How can a small protein cover exposed hydrophobic side chains while also satisfying the mixed charges around them? That is the problem posed by this site on a response regulator receiver from Chrysiogenaceae, where leucine, phenylalanine and isoleucine lie among arginines and glutamates.

Target sequence: MKYHPLKLLQEMTILFAEDDPIMQDSIARILSTHFRHVLVAEDGAQAMELFNQQRPHIILLDIAMPRASGMEVATAIRQQDPDIPIIILTAHNESEHLFAAIRLRLMEYLVKPVSLDKLRSTFLHCVTELQQRGRIAVQLQSGATYNVNTQSVEWDGKEISLTRNEKSFLDFMLRHRNQVVDADRICFHIDPNHDMTNSGLRNLVYRLRSKIGNKSIVRACP

Starting minibinder, 88 residues: DEDLITQIKEMLAAINRAIDNLSPSEFREKLLDRYTTDPKLKRRLKRKFREIEKEITDPEELKIRYLEVFAKELLKSGGKGFPGIKPN

Folding the sequences together gives this model.
Amino acid sequence: MKYHPLKLLQEMTILFAEDDPIMQDSIARILSTHFRHVLVAEDGAQAMELFNQQRPHIILLDIAMPRASGMEVATAIRQQDPDIPIIILTAHNESEHLFAAIRLRLMEYLVKPVSLDKLRSTFLHCVTELQQRGRIAVQLQSGATYNVNTQSVEWDGKEISLTRNEKSFLDFMLRHRNQVVDADRICFHIDPNHDMTNSGLRNLVYRLRSKIGNKSIVRACP
Amino acid sequence: DEDLITQIKEMLAAINRAIDNLSPSEFREKLLDRYTTDPKLKRRLKRKFREIEKEITDPEELKIRYLEVFAKELLKSGGKGFPGIKPN
């Protein structure tokens, strides 16, 4: 199952660091329409704390912040994660920023004011990079990690082998999370030719629960 | 100067998208062949790249340093000898 690139943002977390409360609120509102979670930091120290605790998929940093500049935060993050997309927001287009972007392998640095179109295109580039590196992942309640792009599961450091029908089931349940969905609709999604029965679905769910834990499967059908 | 920096930024972004998976030698040759037209500038870049190669063995760090040197020469030249860049 292939997702439209911008819809994949709905499975991701962005860390946004900005100390100006007006700009912070304006940009955070835009981000919230695209991302599942928006972590907002008002300075560089808080940005590092959220990064370490929450492990976002994408980093968006204003350069001018108290305690630690956006560039200092980007440097620290890059030392820990060589591949995470980092975007810098700056008021001025200076050569110092160009060379920092090269050395830190920034996804982009954007000169304010930033248009919505430019922001969206930058996010599309982030999605492409995350897909190529297998970094688009959803945390299940069991603690297992599901990669939406590869349709693979990792649990307790081990990759879990899934059948085609198991992948289709997880994909469907994640799209309909927090919804009650009957078995007939699930069976149709997995096998539109109506070869899958409700008994077949129960066997699939049982096998999947034994592979990735009961908590995530039970919670996906509240 | 901001115009030139903007043009360099856009060129580097295009370079990264087009050739990011190449080996360091392929990356270096693409920078010299496709993105540099001035023979004197090509010679200077080749010399600087060889100096970097003496110090750096990590392939990804090497490509970063090639790009940094390329960008410094582009900025220093005011864009002259680089196709697609309007000189100052």

All structures, and all verdicts of stronger, weaker or unchanged binding, are computed rather than measured. Each round mutates the incumbent, the best design so far, and is compared with it. Residues belong to the binder unless assigned to the target.

## Round 1

What do I8T in helix 1 and I64M and E68D in helix 4 do?

Prediction: They are expected to weaken binding greatly, leaving no reliable pose. I8 originally rests on target L98, I64 meets target I102 and R105, and E68 forms a salt bridge with target R103. Threonine is less hydrophobic and aspartate has less reach, but the mutations' effects cannot be separated.

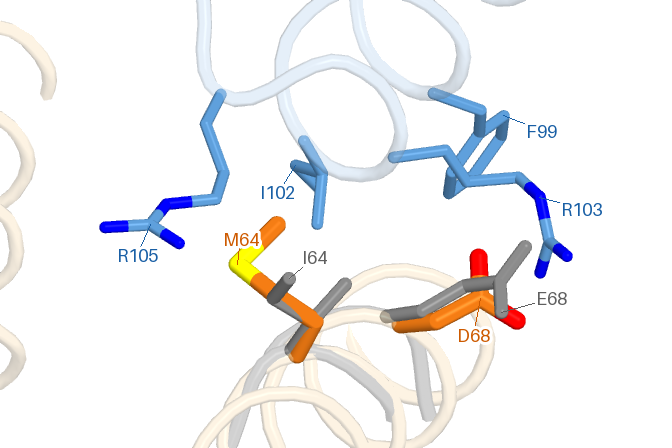
I64M and E68D on the incumbent's pose near target I102, R103 and R105, with old side chains gray, new ones orange and target residues blue. Only one of the repeated predictions is pictured each time, with dashes for its possible hydrogen bonds; the text goes by what most predictions agree on, which may be fewer bonds.

## Round 2

How do K9L in helix 1 and K72R in helix 4 fare?

Prediction: Modelled binding is about unchanged, so neither is kept. Leucine gives up K9's salt bridge to target E108 and hydrogen bond to the target Y109 backbone, but nestles against target L98 and Y109. R72 still touches target F99. Hydrophobic contact and new salt bridges elsewhere may offset the losses.

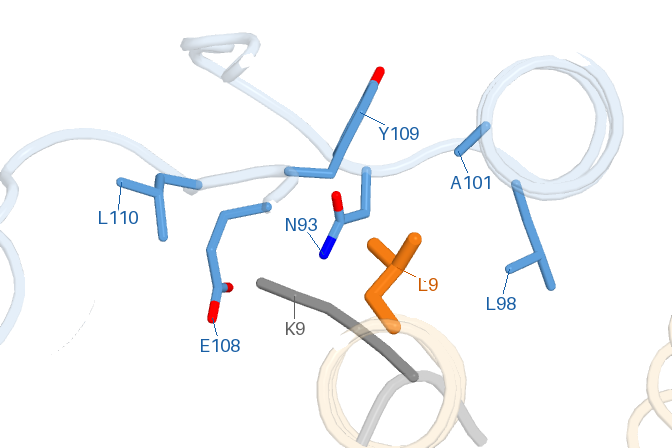
K9L beside target L98, E108 and Y109.

## Round 3

What if K72R comes with K9R and the loop mutation T36S?

Prediction: This is predicted to weaken binding. R9 keeps the bond to target Y109 but not the bridge to target E108, and position 36 stays off the interface. R72 now sits near target R103, where like charges may repel.

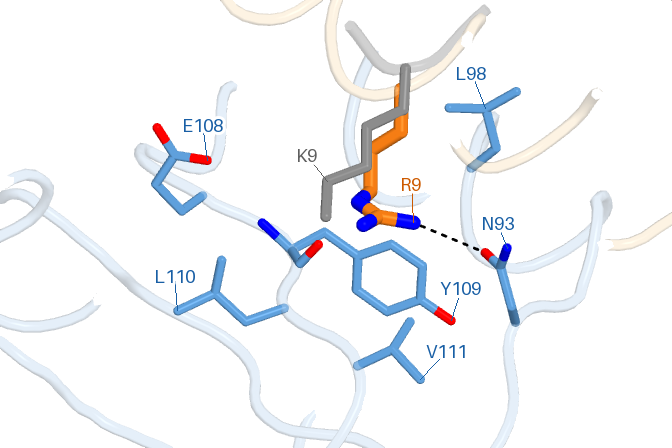
K9R with target L98, E108 and Y109.

## Round 4

What follows from E2Y in helix 1 and A71Y in helix 4?

Prediction: Computed binding weakens sharply, and no dependable pose emerges. E2 had bonded through its backbone to target N93, while A71 only grazed target F99 and I102. A tyrosine ring may be too large for that gap.

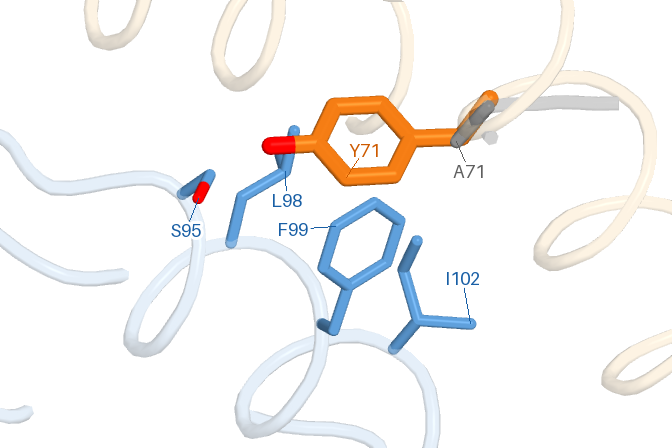
A71Y on the incumbent's pose, near target F99 and I102.

## Round 5

How does binding respond to T6A and L12I, both in helix 1?

Prediction: It is expected to weaken. Alanine lacks the hydroxyl for T6's hydrogen bond to target N93. I12 touches target L98 as well as I102, but the pose shifts and K9 loses its polar links to target E108 and Y109. Those losses plausibly outweigh the added packing.

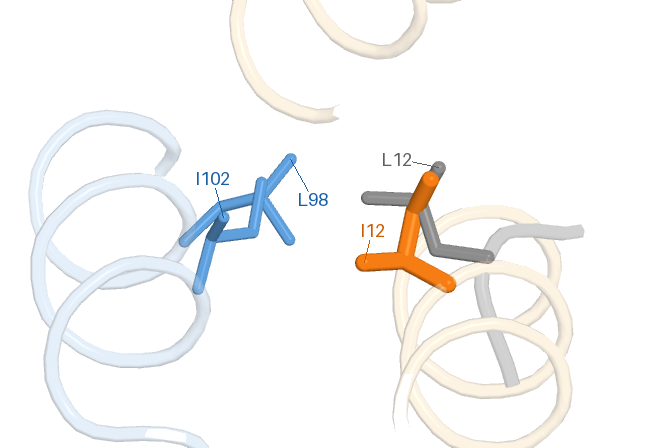
L12I beside target L98 and I102.

## Round 6

What about I5V and I64R, with the loop mutations I85V and P87F?

Prediction: Much weaker binding is predicted. In helix 1, I5 spanned target N93, E94 and S95, whereas the shorter valine reaches only the last. R64 leaves target I102 and puts a positive charge beside target R105, a likely penalty. Neither loop residue holds a contact.

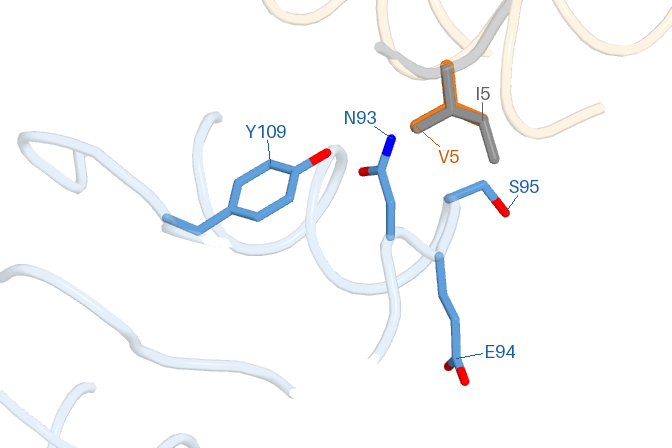
I5V near target N93, E94 and S95.

## Round 7

What is the effect of E2S, I5F, I8L and E60V?

Prediction: The set is predicted to weaken binding markedly. F5 adds contact with target L98, L8 retains it, and V60 in helix 4 brushes target R105. However, positions 2 and 6 both lose their hydrogen bonds to target N93, perhaps because the reshaped side chains unseat the start of helix 1.

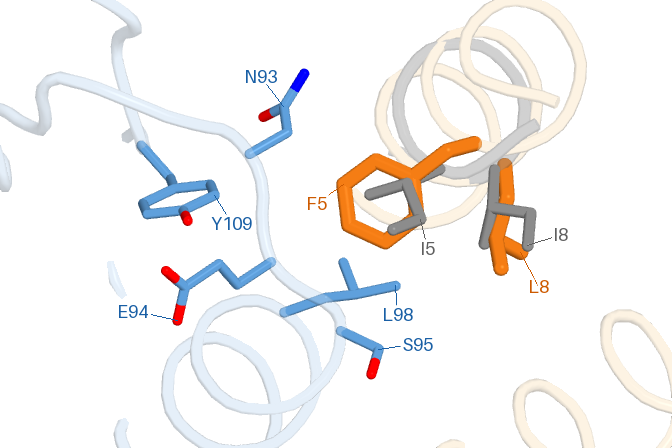
I5F and I8L with target N93, S95 and L98.

## Round 8

Where do E2I, K9H, E68R and A71L lead?

Prediction: Modelled binding weakens severely, with no trustworthy pose. K9 and E68, the partners of target E108 and R103, are both replaced. Charge reversal at 68 is one likely cause, and crowding at 71 is another possibility.

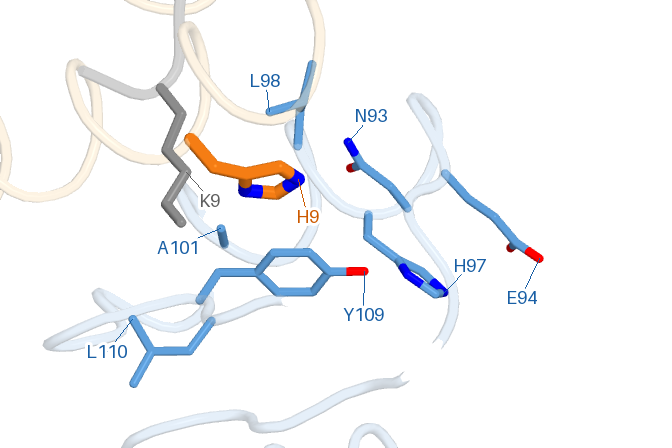
K9H near target N93, L98 and Y109.

## Round 9

What happens with K9R and E68D?

Prediction: They are expected to weaken binding greatly, and the binder cannot be placed reliably. Both preserve charge, but aspartate may be too short to bridge to target R103. Suspicion falls on E68D because R9 allowed a pose in round 3.

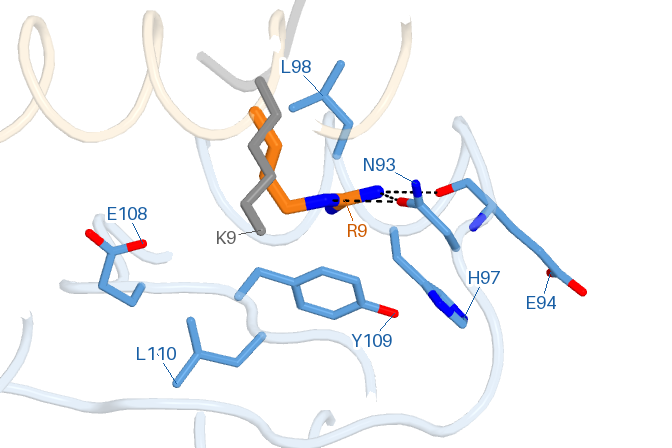
K9R among target N93, E108 and Y109.

## Round 10

How do K9H, I64M, L67M and E68W perform?

Prediction: Computed binding weakens, and the binder docks differently. W68 trades the bridge to target R103 for broad contact around target L98, I102 and Y109. Both methionines move from target I102 toward L98, while H9 meets target F99 and R103. The new contacts apparently fail to repay the old ones.

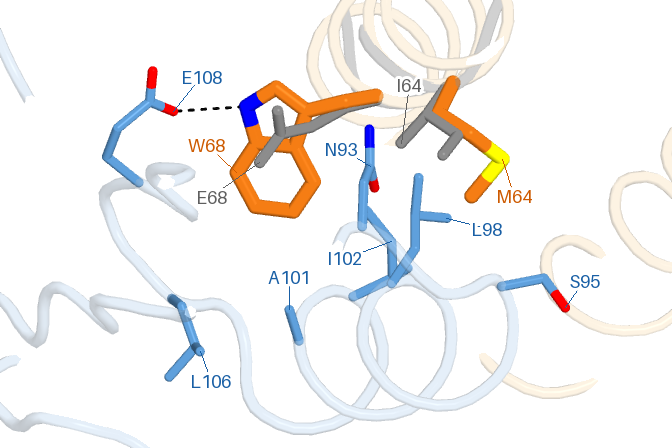
E68W and I64M near target L98, I102 and E108, with the old binder laid onto the new pose.

## Round 11

What do I64Q and R65Q in helix 4 bring?

Prediction: A large weakening is predicted, without a credible pose. R65 had no lasting contact, so the likelier cause is polar glutamine replacing the isoleucine that lay against target I102 and R105.

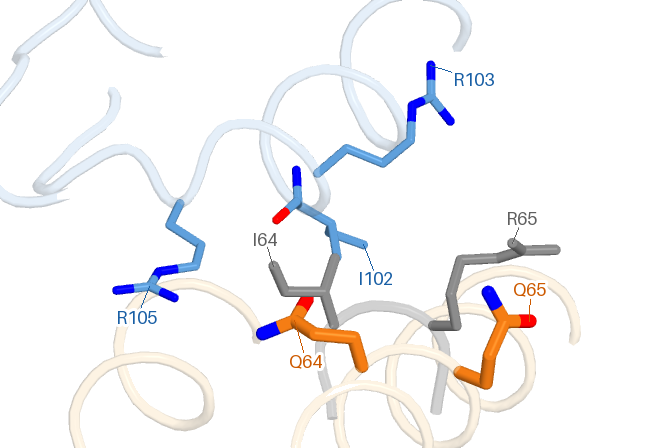
I64Q and R65Q beside target I102, R103 and R105.

## Round 12

What comes of I5Q, I8L and A71I?

Prediction: Binding is expected to weaken substantially, and the pose is uncertain. Glutamine may spoil I5's packing around target S95, while the others may fit poorly against target L98 and F99. No single cause is isolated.

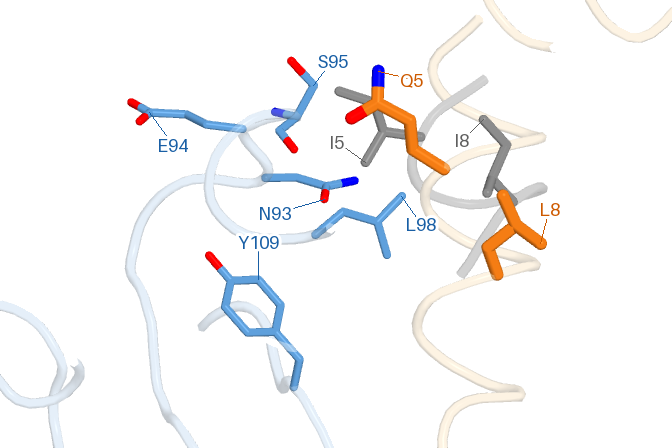
I5Q and I8L near target N93, S95 and L98.

## Round 13

How do K9R, D20N and N21R in helix 1 fare with K72E?

Prediction: They are predicted to strengthen binding, and this variant replaces the start as incumbent. R9 hydrogen-bonds to target N93 and Y109, while R17 takes over the bridge to target E108. Previously idle positions 20 and 21 now bond to target R105 and Q132, respectively. E72 stays on target F99, and its charge may suit nearby target R103. Any of these could contribute.

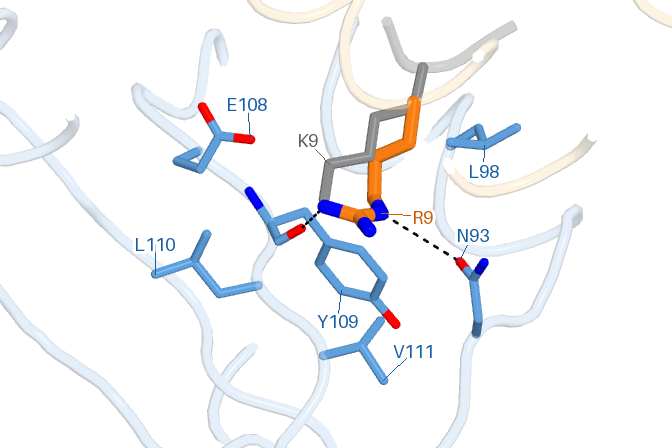
K9R with target N93, L98 and Y109.

## Round 14

What do L12I and E60V do to this incumbent?

Prediction: Modelled binding strengthens, and both are carried forward. I12 settles against target I102, which L12 only skimmed in the incumbent, and V60 gains contact with target R105, although N20 loses its bond there. Both mutations appeared in losing variants, suggesting that accompanying changes matter.

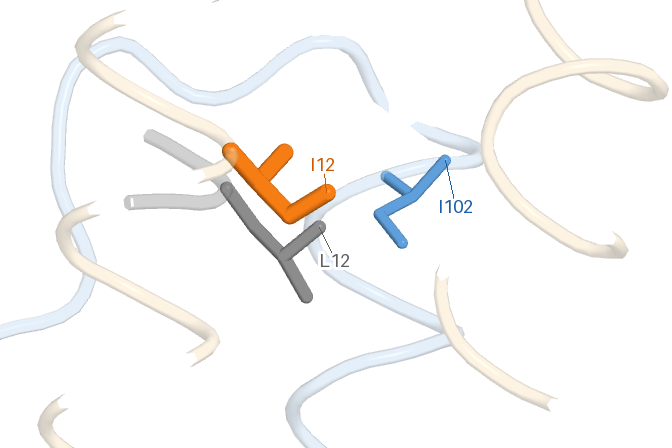
L12I beside target I102.

## Round 15

What results from A13I, V60A, I64F and L75E?

Prediction: Far weaker binding is predicted, with no convincing pose, so the incumbent stays. Glutamate puts charge where L75 covered target F99, and alanine shortens the side chain facing target R105. The larger I13 and F64 may crowd target E108 and R103, respectively.

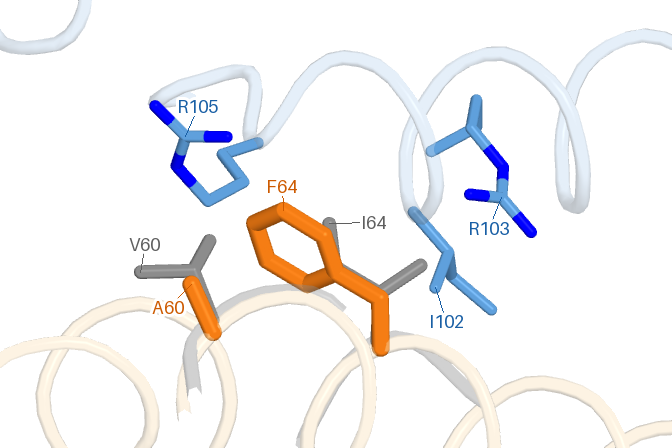
I64F and V60A on the incumbent's pose, near target R103 and R105.

## Round 16

How do A18L, R65Q and A71V affect binding?

Prediction: They are expected to strengthen it, and all are kept. V71 covers target I102 as well as F99, seemingly filling space that alanine left. Q65 removes a positive charge near target R103, probably easing repulsion. L18 in helix 1 makes no consistent contact.

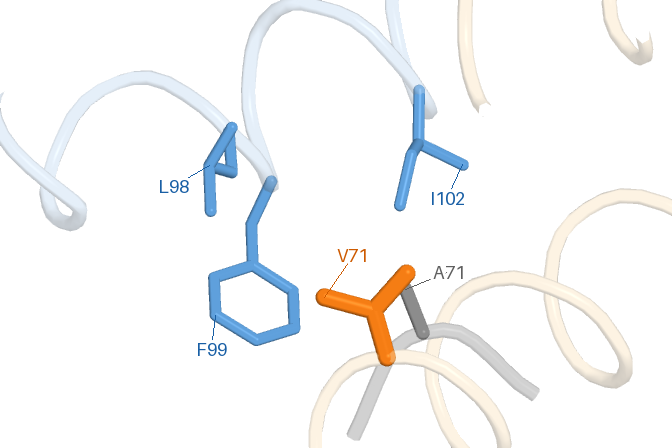
A71V with target L98, F99 and I102.

## What the target wants

The round 16 design is the best overall, with far stronger predicted binding than the start and a confidently modelled interface. It carries K9R, L12I, A18L, D20N, N21R, E60V, R65Q, A71V and K72E.

Final sequence: DEDLITQIREMIAAINRLINRLSPSEFREKLLDRYTTDPKLKRRLKRKFREIEKEITDPVELKIQYLEVFVEELLKSGGKGFPGIKPN

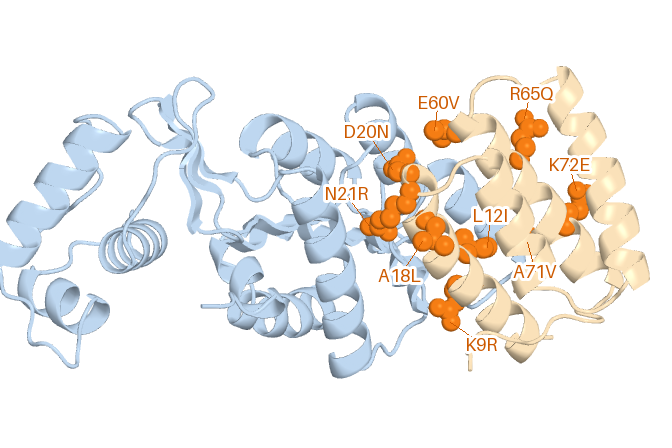
The final complex, with the target pale blue, the binder pale orange and mutated side chains as orange spheres.

The predictions favor two helices that cover target L98, F99 and I102 with aliphatic side chains: I5, I8, I12, L67, V71 and L75. Beside them, I64 lies along target R103 and R105. Around this core they favor glutamates at 61 and 68 for target R103, hydrogen bonds from T6 and R9 to target N93 and from R9 and N16 to the target backbone, and arginines at 17 and 21 for target E108 and E129.

They disfavor replacing I5 or I64, shortening or reversing the charge of E68, exceeding valine's size at 71, and placing positive charge near target R103 or R105. Because every round combines mutations, these preferences remain inferences.